Interviewer: A tryptophan stands out among the helices and arginine-rich loop of this site, on a winged helix DNA-binding domain-containing protein from Sphingomonadaceae.

The target sequence is: MPHRSFARMESCRKLVTMRKTLGDALGYRHCASPIWDMLLELYVAEREKRIVYLWSLCSFANVPFSTACRKVTEMEEIGLVRRNLEHRDRRGVEVTLTDNGEALIASVLDRFAEI

The starting minibinder, 77 residues long, is: MTIRERLKAKYEKKAEEEPIETVSELMEAMMEVMDEVYEEVFEENEDLDEDELLLEFAETVDEVYREAIREFRARKQ

Structure prediction before any mutation:
């Protein structure tokens, strides 16, 4: 296991806190970052062993659900996430990070830790 | 029943069973309702373009959610 796993989660928590601070101060409409916010949630959920379903994920985007849904489609098209359409669970469509999505988030978190 | 009708009916039933006191509770209730309705609608329309179904569902959810929030805040006044 990489020695950076703890540092990455620490950085992730700081980024989540920063996003909330900005949203509270500016209004989420003025600083929305739906793709980033959804990617952070997916990263956290994997470490917490939680399954993330499409609509729950969209609620973290801080934009209307239809906008967030389109962003999930975009993320899948560029290979950052995968929608699991094989329905073994009646709770809906699972969304997970791909290897590329995981690597992208990890690299950003590593860069953030250098600051 | 339309997606809208299903969402509203299930949300109203859930709100009756567990009174909603905060916006966070409303959001959680709506999310559970969305999951249930999506499963029903998806199973009924397995032969459709999933991306189109997801978009229609999401737009309907936006409408129903905003109406529920407006109503909730009016009751708290």
């Amino acid at each position: 296991m990489p020695h950076r796993s703890f540092a990455r989660m620490e950085s992730c928590r700081k980024l989540v806190t920063m996003r909330k601070t900005l949203g509270d101060a500016l209004g989420y409409r003025h600083c929305a970052s739906p793709i980033w916010d959804m990617l952070l949630e997916l990263y956290v959920a994997e470490r917490e062993k939680r399954i993330v379903y499409l609509w729950s994920l969209c609620s973290f985007a801080n934009v209307p659900f239809s906008t967030a849904c389109r962003k999930v489609t975009e993320m899948e098209e560029i290979g950052l996430v995968r929608r699991n359409l094989e329905h073994r669970d009646r709770r809906g469509v699972e969304v997970t990070l791909t290897d590329n999505g995981e690597a992208l988030i990890a690299s950003v978190l590593d860069r953030f830790a250098e600051i | 029943m339309t997606i809208r009708e299903r969402l509203k009916a299930k949300y109203e039933k859930k709100a009756e069973e567990e009174p909603i006191e905060t916006v966070s509770e409303l959001m959680e209730a709506m999310m559970e309702v969305m999951d249930e309705v999506y499963e029903e609608v998806f199973e009924e329309n397995e032969d459709l373009d999933e991306d189109e179904l997801l978009l229609e569902f999401a737009e309907t959810v936006d409408e129903v959610y905003r109406e529920a929030i407006r109503e909730f805040r009016a009751r708290k006044q």

How do they meet?

Designer: Every structure and every verdict on binding here comes from a prediction, with nothing measured. The binder's second and third helices gather around that tryptophan, target W55, and nearby F65, while binder acids reach target S66, R70 and R83. Each step makes one substitution in the best design so far.

Interviewer: What does E59M, in the binder's third helix, do?

Designer: It is predicted to destabilize the complex and is dropped. The glutamate lies against target S66 and forms a salt bridge with R70. With methionine there is no reliable pose, so I can only infer that the charge pairing is missed.

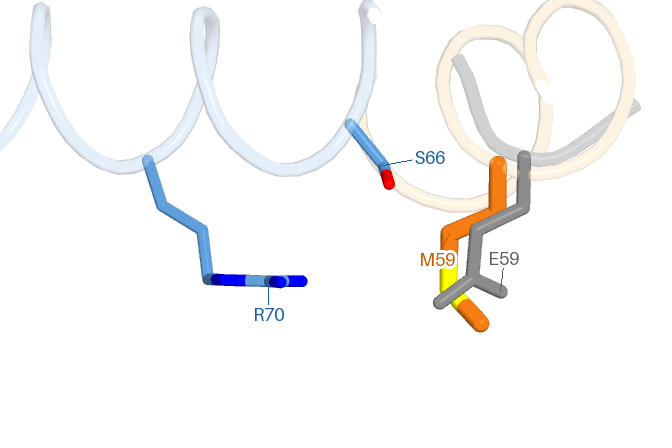
E59M beside target S66 and R70, with the old side chain gray, the new one orange and target residues blue. Only one of the repeated predictions is pictured each time, with dashes for its possible hydrogen bonds; only those that persist from model to model count as bonds in the text.

Interviewer: And E39F, in the second helix?

Designer: This is predicted to stabilize the complex, so it carries forward. Glutamate rests against target R91, whereas phenylalanine meets R90. Binder Y38 and E50 lose touch with target V93 and L85, respectively. The benefit could come from the ring or from removing an acid near target D89.

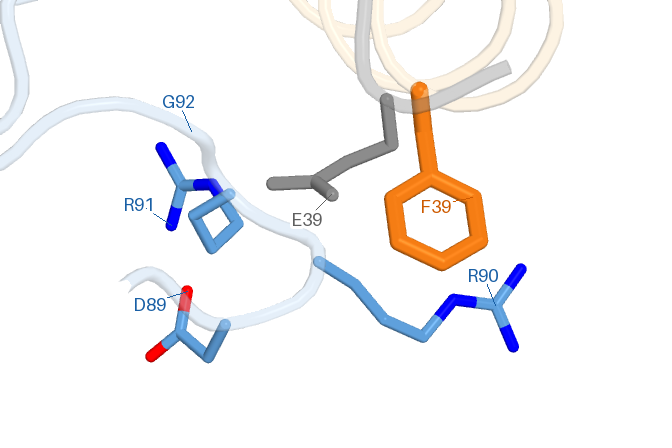
E39F with target D89, R90, R91 and G92.

Interviewer: How does D62N fare in the third helix?

Designer: It is predicted to destabilize the complex severely, and aspartate stays. D62 sits against target P64 and F65, hydrogen bonding to the backbone of F65 and S66 and to the S66 side chain. Asparagine yields no trustworthy pose despite its similar size. Exposed backbone amides at the start of a helix welcome a negative charge, which may be what is lost.

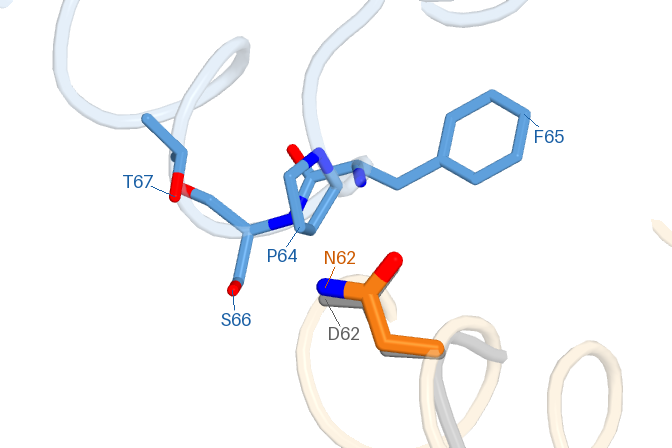
D62N laid onto the earlier design's pose, with target P64, F65, S66 and T67.

Interviewer: What about its neighbor, with V61A?

Designer: Alanine is predicted to stabilize the complex and is kept. Valine presses on target F65, which alanine only grazes, while binder M27 gains contact with target S59 and binder E50 with target L85. Perhaps the smaller side chain lets the helices settle more comfortably.

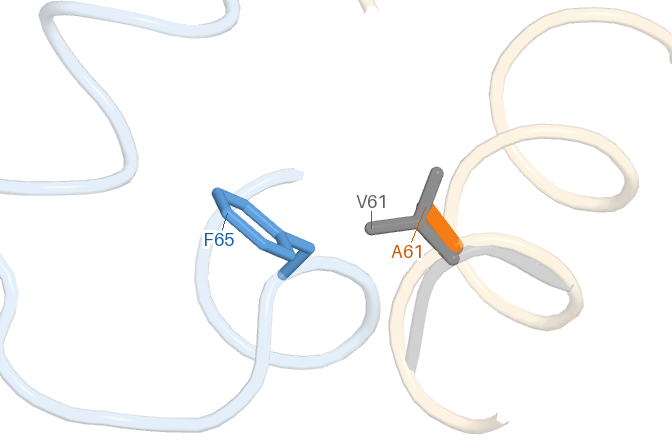
V61A next to target F65.

Interviewer: What happens with E56K, also in the third helix?

Designer: It is predicted to stabilize the complex and joins the best design so far. Neither side chain has a lasting contact with the target, so contacts don't explain the result. Lysine might ease repulsion within this very acidic binder helix.

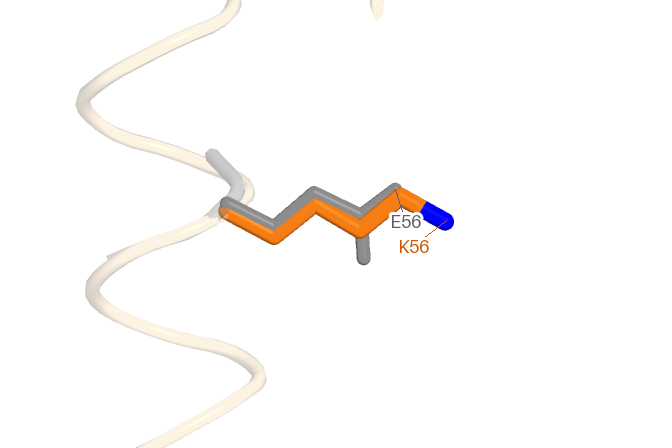
E56K, with no target residue close enough to draw.

Interviewer: And M31V, in the second helix?

Designer: The substitution is predicted to stabilize the complex, and it is retained. At this stage methionine touches only target S56, but valine meets W55, S56 and F65. Binder F42 and E50 pick up target R88, the latter through a salt bridge, and binder Y65 reaches target F65. Meanwhile binder D35, Y38 and F39 give up target W55, V93 and H87, respectively. A compact side chain plausibly fits better beside the target's aromatic rings.

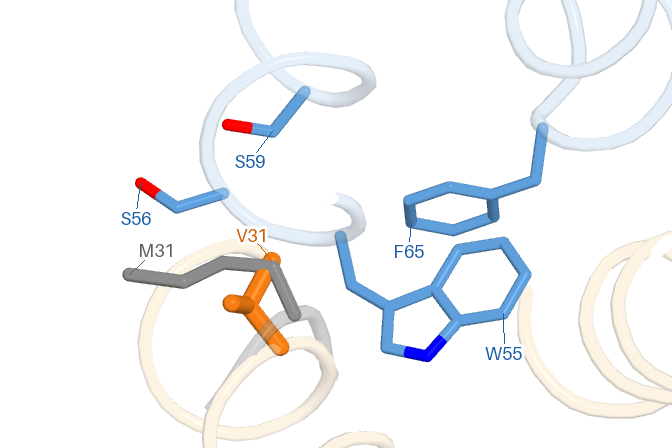
M31V among target W55, S56, S59 and F65.

Interviewer: What comes of L55V, in the binder's third helix?

Designer: Predicted stability is about the same, so leucine remains. It touches target S66 and R70, and valine keeps only R70. That particular contact with the serine seems dispensable.

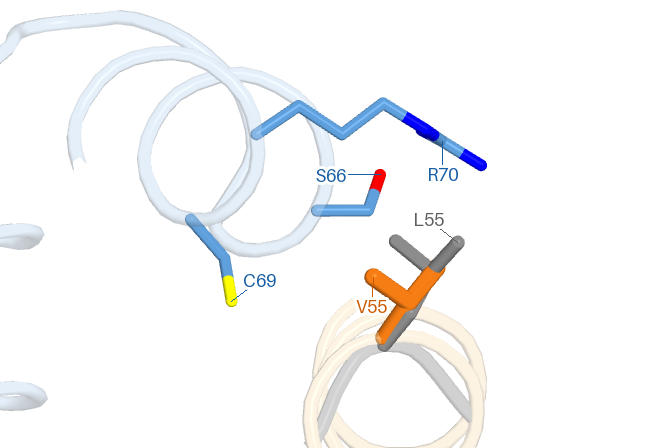
L55V with target S66, C69 and R70.

Interviewer: And F57K, along the same helix?

Designer: Lysine is predicted to destabilize the complex greatly and is discarded. It still lies against target W55, as phenylalanine does, but binder Y38 loses that tryptophan and binder Y65 loses target F65. A flexible, charged chain probably cannot support this cluster of rings.

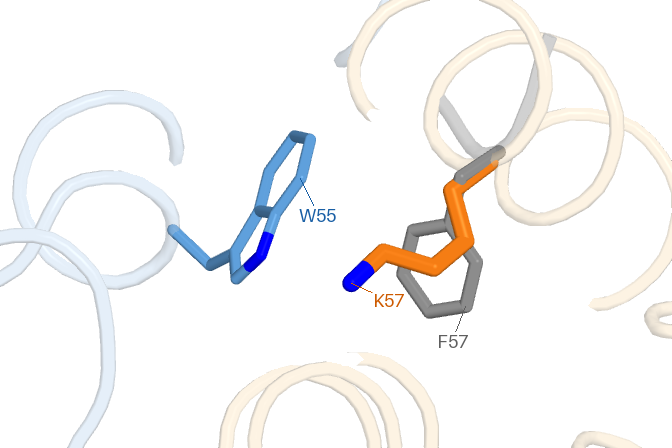
F57K beside target W55.

Interviewer: How about D51V, near the start of that helix?

Designer: This step is predicted to destabilize the complex sharply and is set aside. Aspartate forms a salt bridge with target R83, whereas valine merely brushes T73 and R83. Other contacts shift too: binder M30 leaves target F65, and binder L55 trades target S66 for C69. New packing on target L85 and V93 apparently cannot make up for the lost bridge.

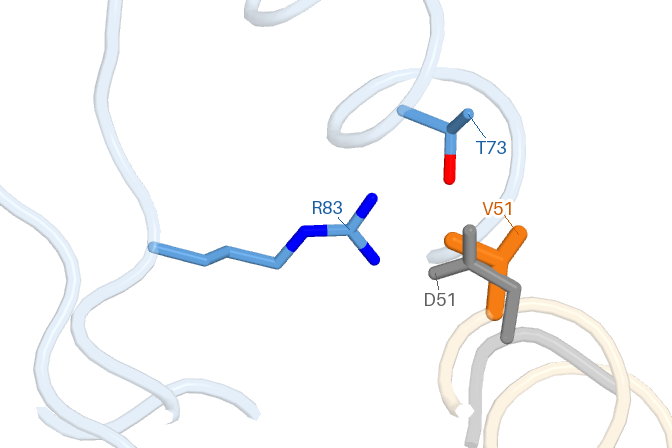
D51V with target T73 and R83.

Interviewer: What does M34I do in the second helix?

Designer: It is predicted to destabilize the complex, so methionine stays. Both residues touch target W55 and F65. With isoleucine, however, binder M30 loses target F65, and binder F42 and E50 move from target R88 to H87 and L85. Although binder D35 gains target W55, branching close to the backbone may seat the helix less well here.

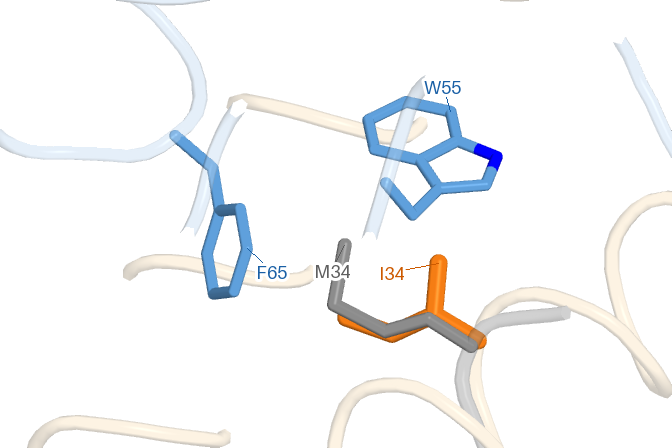
M34I beside target W55 and F65.

Interviewer: Returning to binder position 51, what about D51R?

Designer: Arginine is predicted to destabilize the complex and is not kept. It touches target T73 and forms a salt bridge with E77, but puts a positive charge beside R83, the aspartate's former partner. Binder E50 switches its bridge from target R88 to R83, and binder L54 and L55 lose target L54 and S66. The new bridges may explain why it fares less badly than valine.

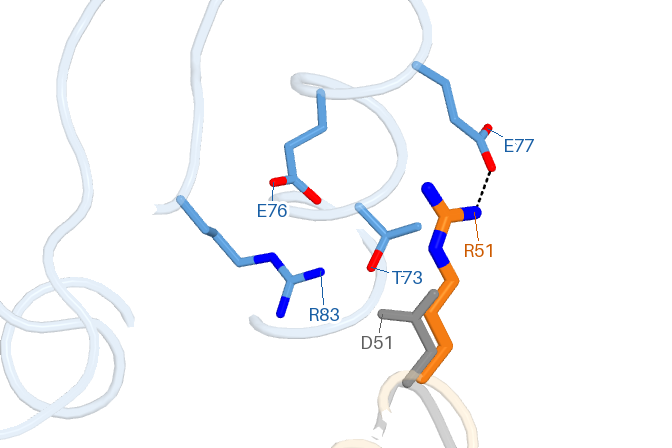
D51R among target T73, E76, E77 and R83.

Interviewer: And D62V, farther along the third helix?

Designer: It is predicted to destabilize the complex heavily and is dropped. No dependable pose emerges. Valine's side chain cannot accept the hydrogen bonds that aspartate takes from target F65 and S66, which is a likely cause.

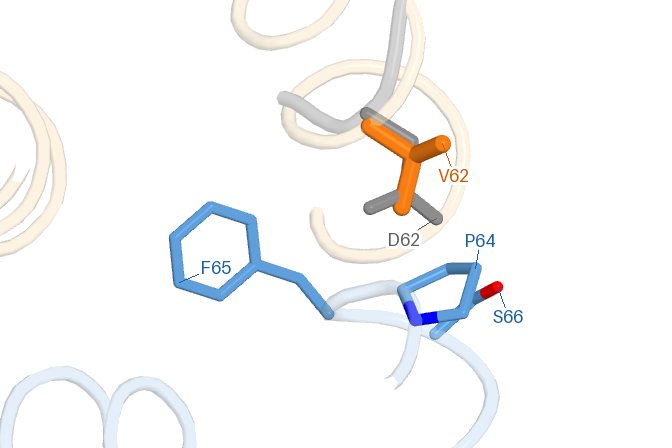
D62V laid onto the earlier design's pose, with target P64, F65 and S66.

Interviewer: What follows from E50D, early in that helix?

Designer: The complex is predicted to be about as stable as before, and glutamate remains. Aspartate preserves the salt bridge with target R88 and adds contact with L85, while binder F39 reaches target D89. Either acid seems to serve.

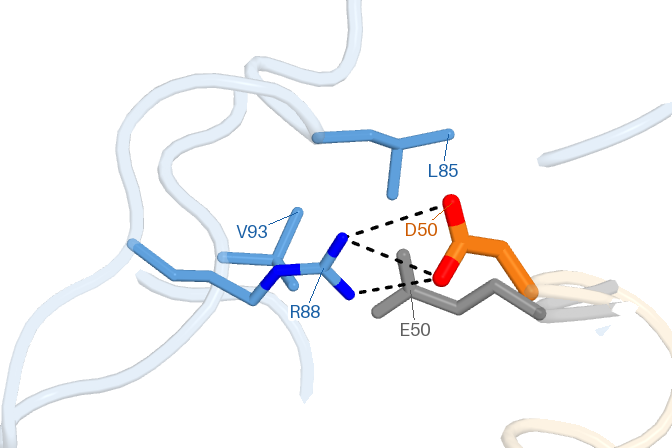
E50D with target L85, R88 and V93.

Interviewer: How does F39Y compare, in the second helix?

Designer: It leaves predicted stability essentially unchanged, so phenylalanine stays. Both rings rest on target R90, and the added hydroxyl brings no evident benefit.

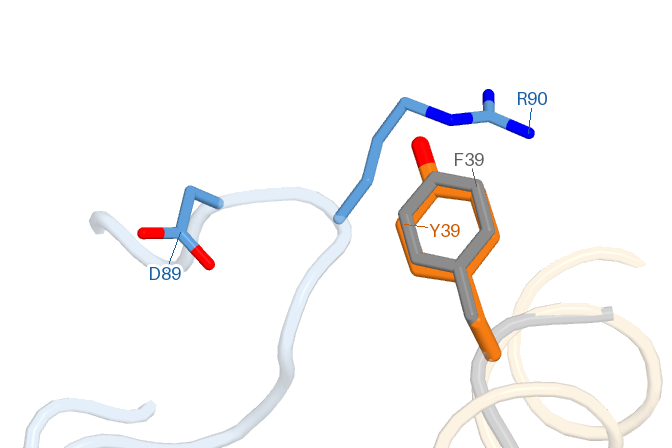
F39Y beside target D89 and R90.

Interviewer: And Y38I, one residue earlier?

Designer: Isoleucine is predicted to destabilize the complex strongly and is rejected. Tyrosine leans on target W55, which isoleucine scarcely reaches. Binder M30 loses target F65, binder F42 and E50 lose target R88, and binder D51 comes near the like charge of target E76. Despite new contacts with target H87 and L85, the interface appears to depend on the ring's reach.

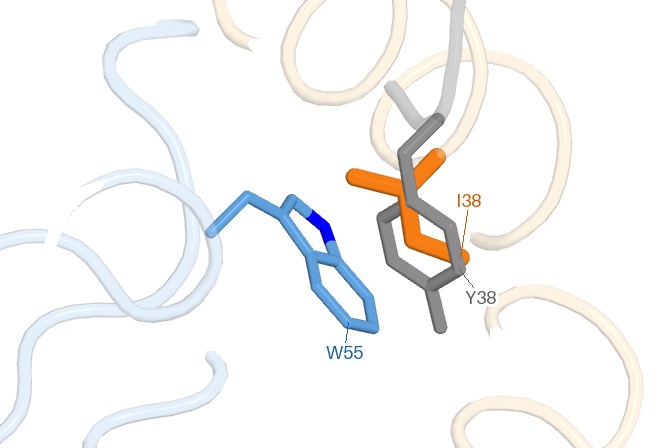
Y38I next to target W55.

Interviewer: What about F39Q?

Designer: It is predicted to make little difference to the complex and is not adopted. Glutamine only skims target R88 and R90, giving up the ring's closer contact with R90. This suggests that the earlier gain at this position owes more to removing glutamate than to adding a ring.

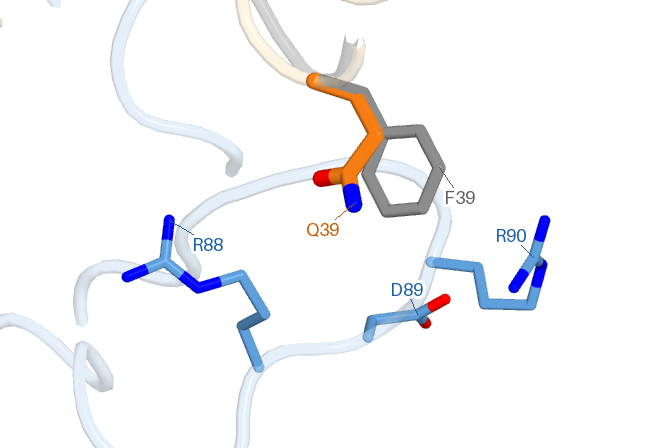
F39Q with target R88, D89 and R90.

Interviewer: Still in the second helix, what does M34W do?

Designer: Tryptophan is predicted to destabilize the complex severely, so methionine is retained. Contact with target W55 and F65 persists, but binder Y38, M30 and F42 lose target W55, F65 and R88, respectively. Fresh contacts form with target C69, L85 and V93. As with isoleucine, the altered shape seems to disturb its neighbors, here probably through bulk.

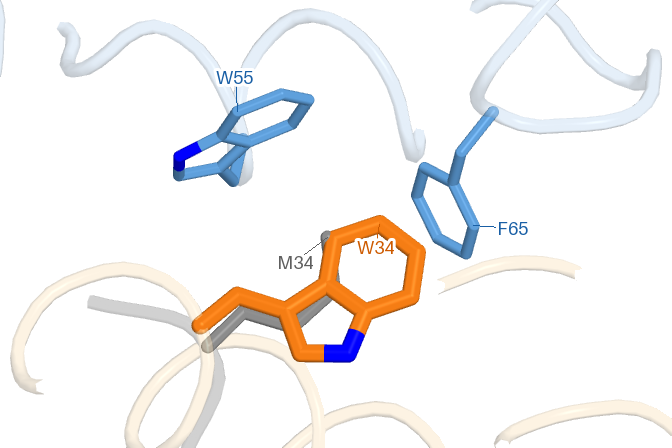
M34W beside target W55 and F65.

Interviewer: And D62Y, in the third helix?

Designer: That is predicted to destabilize the complex greatly, and it is discarded. The binder has no credible placement. As with asparagine and valine, the likely problem is the absence of a small, charged hydrogen bond acceptor beside target F65 and S66.

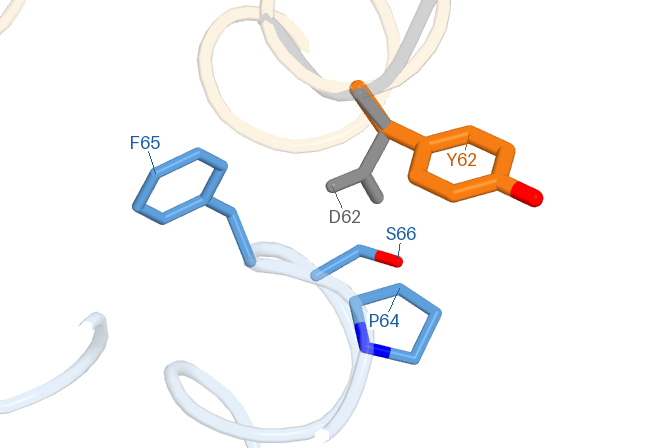
D62Y laid onto the earlier design's pose, with target P64, F65 and S66.

Interviewer: How does F57R fare in the same helix?

Designer: Arginine is predicted to destabilize the complex sharply, so phenylalanine keeps its place against target W55. The variant's pose is too uncertain to read contacts from. Together with lysine, it suggests that a long, positive side chain is a poor replacement for this ring.

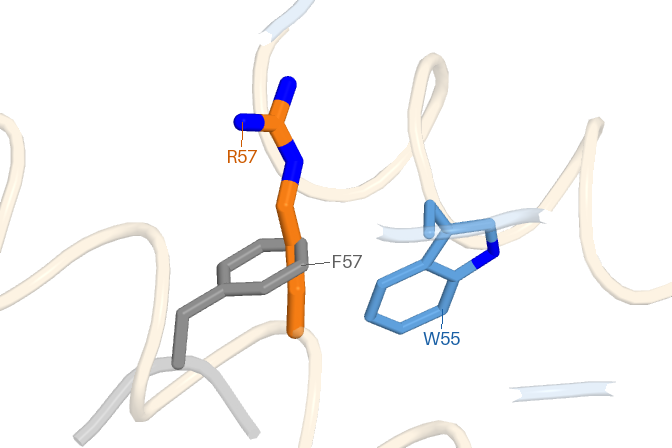
F57R beside target W55.

Interviewer: Which design comes out best overall?

Designer: The one carrying M31V, E39F, E56K and V61A. Together they are predicted to stabilize the complex greatly relative to the start, and the interface is modelled with confidence.

Its sequence is: MTIRERLKAKYEKKAEEEPIETVSELMEAMVEVMDEVYFEVFEENEDLDEDELLLKFAETADEVYREAIREFRARKQ

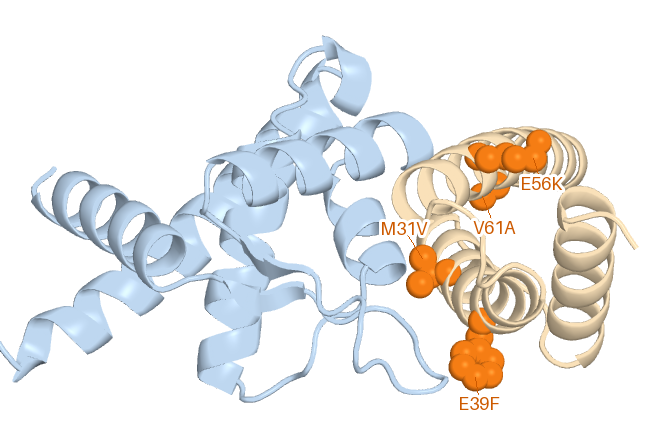
The whole final complex, with the target pale blue, the binder pale orange and side chains that differ from the start as orange spheres.

Interviewer: So what does this target want from a binder?

Designer: The predictions favor a closely fitted hydrophobic patch around target W55 and F65. On the binder, that means rings at 38 and 57, flexible methionine at 34, compact valine at 31 and small alanine at 61. They also favor precisely placed binder acids: D62 at the backbone of target F65 and S66, D51 at target R83 and E59 at target R70.

There is more freedom at binder position 50, where either acid serves, at 55, which takes leucine or valine, and at 39, where phenylalanine, tyrosine and glutamine fare alike. Away from the interface, lysine is preferred to glutamate at binder position 56.

The predictions argue against replacing the binder's acids at 51, 59 or 62, putting a positive charge at 57, shortening 38, or adding branching or bulk at 34. A side chain can keep its own target contacts and still be predicted to destabilize the complex while its neighbors lose theirs.